# Fitting a nanobody to the helices of Alba

How does a binder grip a surface that is part greasy and part polar? On the helical face considered here, methionine, leucine and phenylalanine lie among asparagine, serine and charged residues. A partner has to cover the hydrophobic groups while compensating the polar ones for any water it displaces.

The target is the DNA/RNA-binding protein Alba from a Candidatus Bathyarchaeota archaeon, and the binder is a 116-residue nanobody. All structures and outcomes here come from computation, with nothing measured in an experiment.

Target sequence: MEALGEVFIGKKPAMNYVSAALLQLAEKSKICVKARGRMIAKAVTVAEMIKRFNKNIDVESIKIGSEERTAENAGRTRYVSIIEILLSKKEA

Starting nanobody: QVQLVESGGGLVQPRGSLRLSCAASGFTLGNYLVSWYRQAPGKEREMVSTIVWSNGNTNYSDSVKGRFTISRDNAKNTVYLHMNSLKPEDTAVYYCNALNDDGGPWGQGTQVTVSS

Predicted structure:
Amino acid sequence: MEALGEVFIGKKPAMNYVSAALLQLAEKSKICVKARGRMIAKAVTVAEMIKRFNKNIDVESIKIGSEERTAENAGRTRYVSIIEILLSKKEA
Amino acid sequence: QVQLVESGGGLVQPRGSLRLSCAASGFTLGNYLVSWYRQAPGKEREMVSTIVWSNGNTNYSDSVKGRFTISRDNAKNTVYLHMNSLKPEDTAVYYCNALNDDGGPWGQGTQVTVSS
């Protein structure tokens, strides 16, 4: 039985996220690379590096969206962009 | 020439310990992800542990977490796998791999056999 893994992209070096993802993919069938705001570009970079490091991995789906801030600033609504990149092993 | 050389394998009793070494020659590991893999007879090769050379970040598979430790020695351009509490299920050929965006070399492998 294989569970879905997750990697949340933050400020650490990209290789840290890549190595964590590759190790999870050795044990799980899928992982989801997630990021918010400015980290979205980095999430795409990490996903592409994973594919280069392991040719048996492909992008299954990509979800983009927005989240509203839970705290408003003086009568205005703020939004942050999100991405979720689902990576999985290729079918034989 | 560019190569990785593993050493330290052997025959060990259950609950025993071994230290594997993976020495790089002809290149430096500075921008590489260094990984230990293993392959038991009749099974697929599996990633066991990784270390990001530049910053020392480590990861372990669930099967070895708490028993194995990956480490590096920058001065010797060498990665180690300290294996403790060894089990018969750990019997395999252990391979070292160094990988960056351009690919990278594999070692020849070193046999670890855990038997009573």

Numbering runs sequentially along each chain, without an antibody scheme. Mutations are always in the nanobody, and each trial builds on the best design so far and is compared with it.

1. What happens when residues without a steady contact change? The first trial makes Tyr32→Phe in CDR1, Ser54→Ala in CDR2 and Gly104→Asn in CDR3, none of which consistently touches Alba. The result is a far poorer predicted binder, with no reliable placement on the target. The contacts offer no explanation, and the starting design stays.

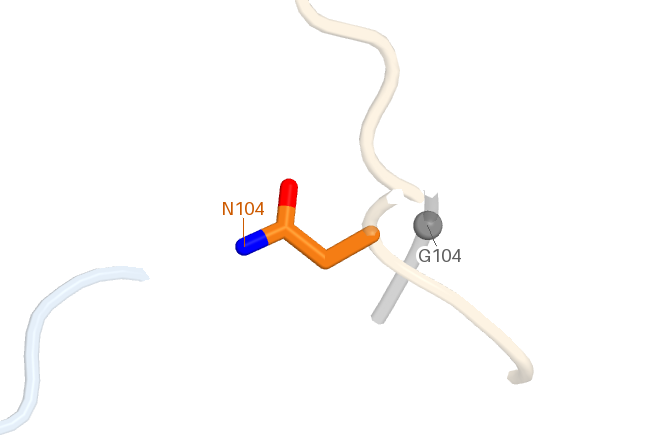
Gly104→Asn overlaid on the earlier pose, with no target residue near enough to draw; close-ups show old side chains in gray, new ones in orange and target residues in blue. These views use one predicted model apiece and draw its polar contacts as dashes; the text counts only contacts that most of the models share.

2. How do a larger ring and an amide fare in place of two leucines? Leu33→Trp changes a CDR1 residue resting on Alba's Ser19 and Phe53. In CDR3, Leu99→Gln changes another partner of that phenylalanine, and Asn100→Ser one that only grazes it. The modelled interaction gets much weaker, and no convincing complex forms. Tryptophan may crowd the site, or glutamine may cover an aromatic ring poorly.

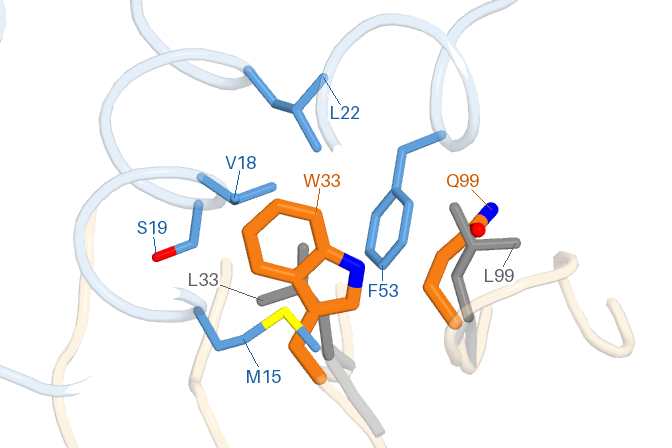
Leu33→Trp and Leu99→Gln on the earlier pose, with target Met15, Ser19, Leu22 and Phe53.

3. What about swaps that keep roughly the same size at the contacts? Asn55→Asp alters a CDR2 residue hydrogen-bonded to Alba's Asn16, and Leu99→Ile reshapes the side chain against its Phe53. Gly30→Asn, in CDR1, has no steady partner. This is a better predicted binder, and all three mutations carry forward. Both contacts survive. A carboxylate may accept the hydrogen bond more strongly, or isoleucine may fit the ring more snugly, but the trial cannot divide the credit.

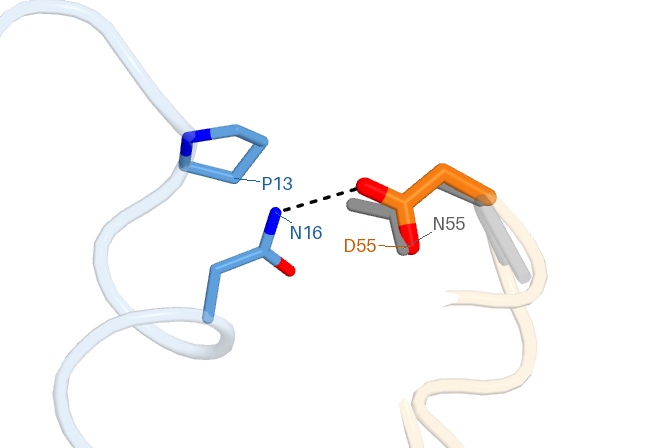
Asn55→Asp with target Pro13 and Asn16.

4. Can the contacts along the helix be redistributed? Leu33→Tyr enlarges a residue now touching Alba's Met15, Ser19 and Phe53, while Asp55→Ser shortens the partner of its Asn16. Asn59→Gly removes a CDR2 side chain that hydrogen-bonds to Ser19 and lies against Ala20 and Leu23. The modelled interaction weakens sharply, leaving no dependable pose. Glycine cannot replace those side-chain contacts, though either other mutation could also contribute.

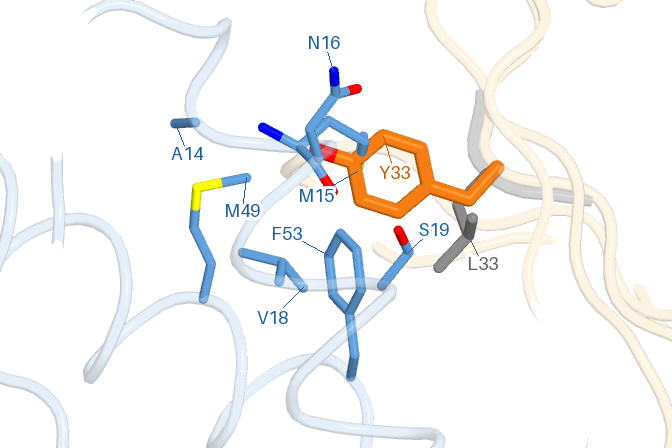
Leu33→Tyr on the earlier pose, with target residues including Met15, Ser19, Met49 and Phe53.

5. How does threonine do at 57 alongside two reversions? Asp55→Asn and Ile99→Leu restore the original partners of Alba's Asn16 and Phe53, and Asn57→Thr changes a CDR2 residue also resting on Asn16. The variant is a much poorer predicted binder and cannot be placed with confidence. Since the starting design docks with both restored residues, suspicion falls on threonine, whose branch near the backbone may suit this loop badly.

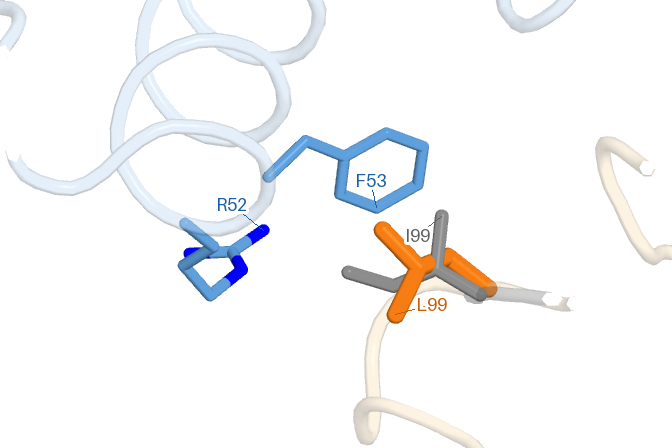
Ile99→Leu with target Arg52 and Phe53.

6. What if one contact residue shrinks while another grows? Leu33→Val trims the side chain against Alba's Met15, Ser19 and Phe53, Asp55→Glu lengthens the acid bonded to Asn16, and Ile99→Leu again changes a partner of Phe53. The modelled interaction is far weaker, with no settled pose. Chemical character is conserved throughout, so geometry is the likely issue: valine may fall short, or glutamate may overshoot.

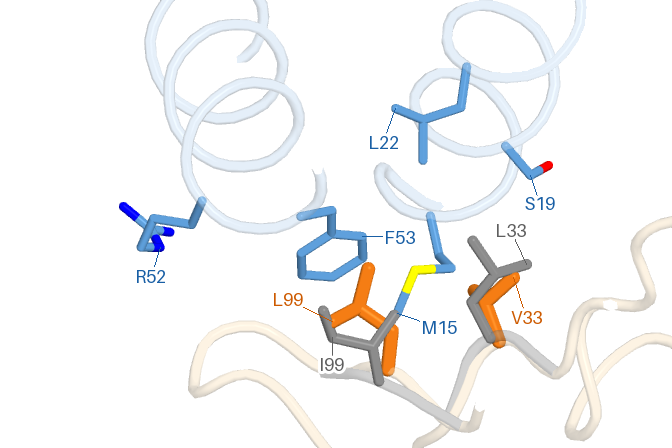
Leu33→Val and Ile99→Leu on the earlier pose, with target Met15, Ser19, Leu22, Arg52 and Phe53.

7. Does the length of a salt-bridging side chain matter? Asp101→Glu extends the CDR3 acid paired with Alba's Arg52. It comes with Thr50→Ser, at a CDR2 position touching Leu23, and Ile99→Leu beside the target's Phe53. A far poorer predicted binder results, without a trustworthy pose. The charge remains, but the extra methylene may misplace it. Losing threonine's methyl group could matter too.

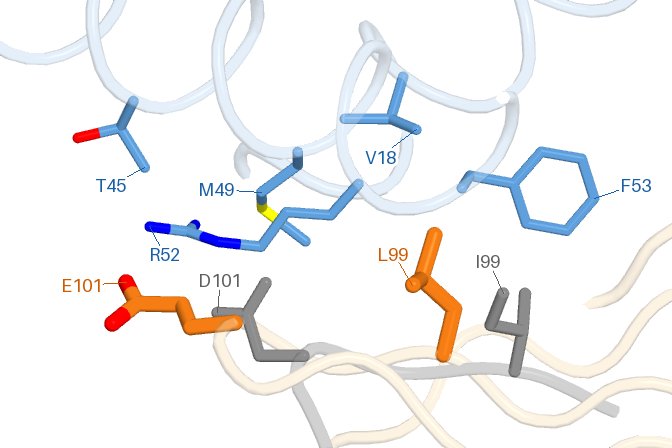
Ile99→Leu and Asp101→Glu with target residues including Met49, Arg52 and Phe53.

8. Could hydrophobic side chains serve this part of CDR3? Asn100→Ile replaces a residue that brushes Alba's Phe53, and Asp101→Leu replaces the partner of its Arg52. The modelled interaction becomes much weaker, and the binding position is uncertain. Leucine cannot form a salt bridge, which is a plausible cause, although its effect is not separated from the isoleucine's.

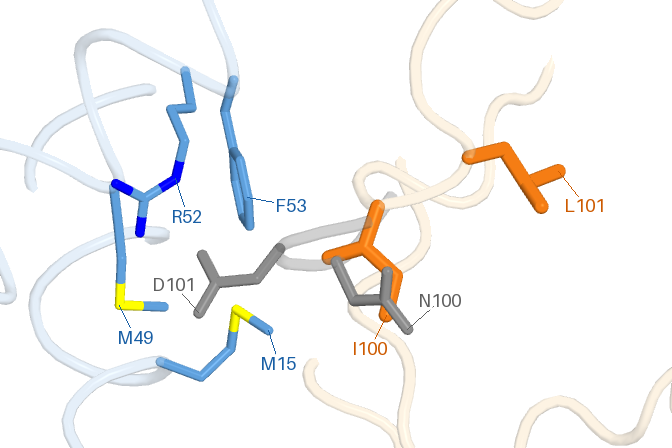
Asp101→Leu and Asn100→Ile on the earlier pose, with target Met15, Met49, Arg52 and Phe53.

9. What does a second acid in CDR2 do? Asn57→Asp changes a residue lying against Alba's Asn16, and Tyr32→Phe removes a hydroxyl from one that only skims Met15. The modelled interaction stays about the same, so neither is kept. Asp57 still rests on Asn16 and now hydrogen-bonds to it, while the nanobody's Thr50 gains a hydrogen bond to Alba's Ser19. New hydrogen bonds need not bring a net gain, perhaps because the groups involved must give up water.

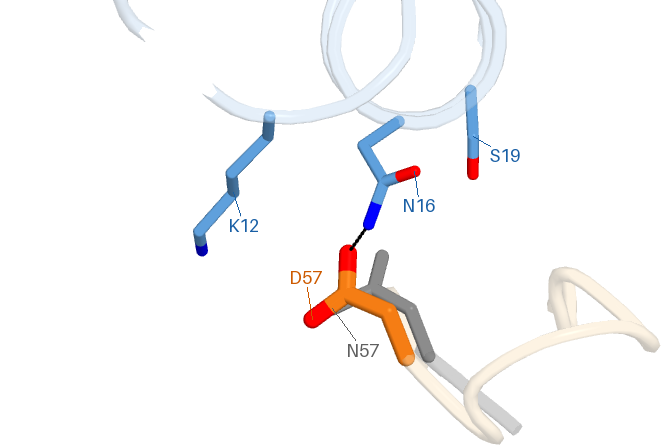
Asn57→Asp with target Lys12, Asn16 and Ser19.

10. How does the same acid behave in different company? Asn57→Asp, beside Alba's Asn16, is now joined by Asp102→Ser and Gly104→Asn, at CDR3 positions with no steady contact. The modelled interaction gets stronger, and all three are kept. Asp57 rests on Asn16, this time without the hydrogen bond. The nanobody's Thr50 again bonds to Ser19, and its Leu33 loses touch with Alba's Phe53. The CDR3 residues still lack steady partners, but the contrast with trial 9 suggests they may help indirectly, through loop shape or charge.

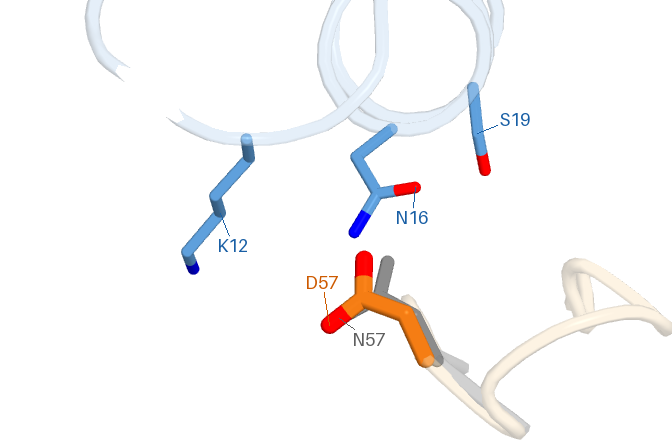
Asn57→Asp with target Lys12, Asn16 and Ser19.

11. Does trimming the tip of CDR2 make a difference? Trp53→Phe and Ser54→Ala change two nanobody residues with no consistent hold on Alba. The variant is a better predicted binder and becomes the best design so far. Neither new side chain makes a steady contact, so contacts do not explain the gain. One possibility is that the loop presents its neighbouring residues more favorably.

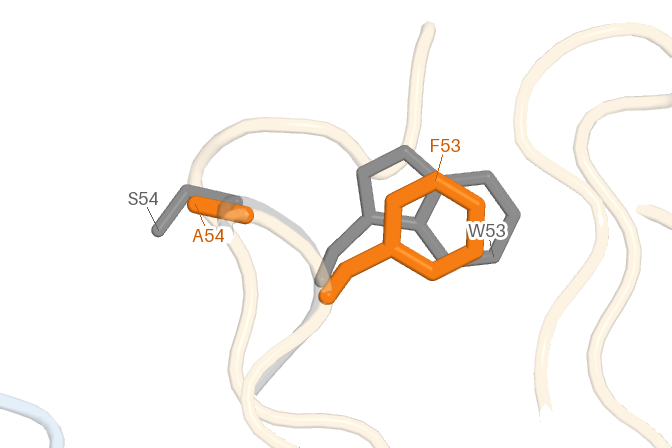
Trp53→Phe and Ser54→Ala in the nanobody, with no target residue near enough to draw.

12. How do an amide and a proline suit the surface around Alba's Met15? Leu33→Asn changes a residue against Met15 and Ser19, Val52→Pro a CDR2 residue against Met15 and Asn16, and Asp57→Asn restores an earlier partner of Asn16. The modelled interaction gets far weaker, with no credible pose. Asparagine at 33 probably offers methionine less hydrophobic surface, and proline may distort CDR2.

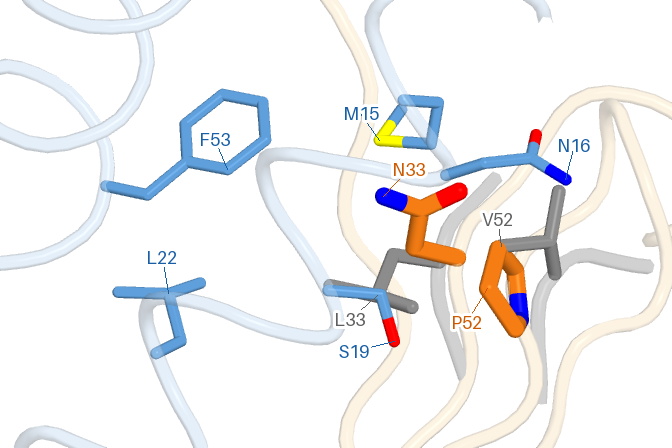
Leu33→Asn and Val52→Pro on the earlier pose, with target Met15, Asn16, Ser19, Leu22 and Phe53.

13. Can polar and greasy character trade places? Val52→Ser puts a hydroxyl at the position touching Alba's Met15 and Asn16, and Asn100→Ile puts a hydrocarbon at one grazing its Met15 and Phe53. Asp55→His replaces the acid bonded to Asn16. This makes a much poorer predicted binder that does not dock reliably. Serine may leave the methionine uncovered, and histidine may not reproduce aspartate's hydrogen-bond geometry.

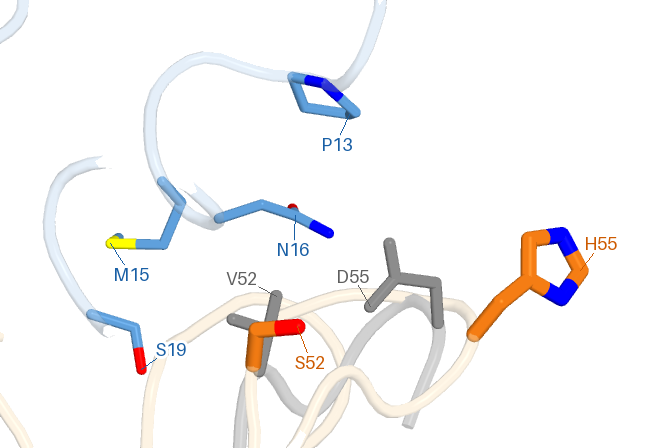
Val52→Ser and Asp55→His on the earlier pose, with target Pro13, Met15, Asn16 and Ser19.

14. Is there room for a ring at 52? Val52→His enlarges the residue against Alba's Met15 and Asn16, while Asn100→Leu changes the light contact with its Met15 and Phe53. The modelled interaction is greatly weakened, and no pose is convincing. Histidine may be too bulky or polar here. However, every variant with a hydrophobic residue at 100 has also fared badly, so the cause remains open.

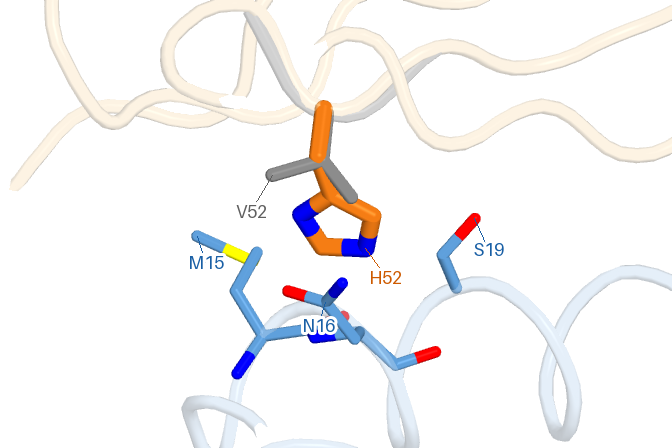
Val52→His on the earlier pose, with target Met15, Asn16 and Ser19.

15. What follows from resizing the residues around Alba's Ser19? Thr50→His replaces one of its hydrogen-bond partners, Leu33→Val shortens a residue touching it and Met15, and Asp55→Gly removes the side chain bonded to Asn16. The outcome is a far poorer predicted binder with no well-defined placement. Two hydrogen bonds are at stake together, and histidine may not fit the space that threonine occupies.

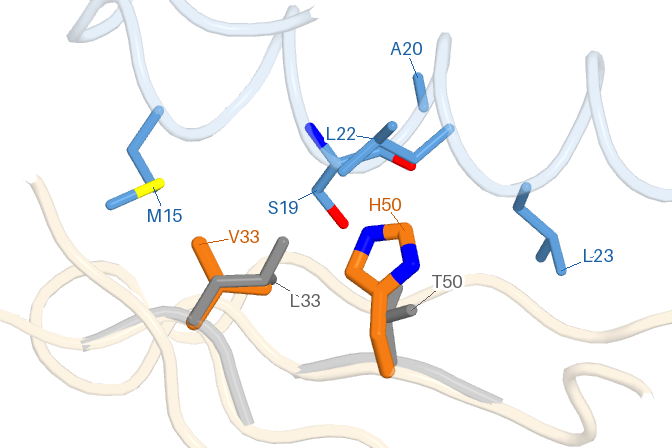
Leu33→Val and Thr50→His on the earlier pose, with target Met15, Ser19, Ala20, Leu22 and Leu23.

16. Is similar size enough when shape or polarity changes? Leu33→Ile moves a branch in the residue against Alba's Met15 and Ser19. Asn59→Leu changes the one bonded to Ser19 and touching Ala20 and Leu23, and Asp101→Gln neutralizes the partner of Arg52. Once more the modelled interaction gets much weaker, without a reliable pose. Leucine cannot supply the side-chain hydrogen bond, nor glutamine the charge, so isoleucine need not be responsible.

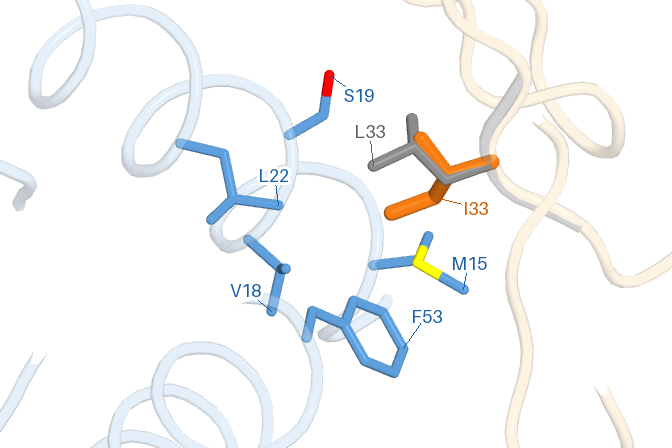
Leu33→Ile on the earlier pose, with target Met15, Val18, Ser19, Leu22 and Phe53.

The best design overall comes from trial 11. It carries Gly30→Asn, Trp53→Phe, Ser54→Ala, Asn55→Asp, Asn57→Asp, Leu99→Ile, Asp102→Ser and Gly104→Asn. It is a far better predicted binder than the start, with a confidently modelled interface.

Final nanobody: QVQLVESGGGLVQPRGSLRLSCAASGFTLNNYLVSWYRQAPGKEREMVSTIVFADGDTNYSDSVKGRFTISRDNAKNTVYLHMNSLKPEDTAVYYCNAINDSGNPWGQGTQVTVSS

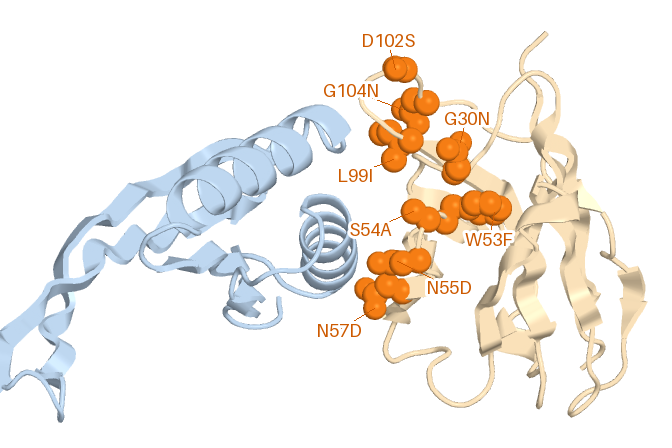
The whole final complex, with Alba in pale blue, the nanobody in pale orange and side chains that differ from the start as orange spheres.

So what does this target want? The predictions favor medium-sized hydrophobic side chains over its greasy patches: the nanobody's Leu33 and Val52 on Alba's Met15, Ile99 on its Phe53, and framework Met47 on its Leu22 and Leu23. For the polar groups they favor short partners: Asp55 and Asp57 at Alba's Asn16, Thr50 and Asn59 at its Ser19, and Asp101 at its Arg52. Framework Asp62 also makes a backbone hydrogen bond with Alba's Glu27, despite their like charges, though no trial tests it.

The predictions argue against resizing or reshaping Leu33 and Val52, removing the hydrogen-bonding groups at 50, 55 and 59, lengthening or neutralizing Asp101, and making position 100 hydrophobic. Every trial combines mutations, so these cautions are inferences. Context also matters: each mutation from trial 1 later appears in a design whose predicted binding holds or improves. The computed gains come from preserving the main contacts while making near-equal-sized swaps at the interface and adjusting the loop residues around it.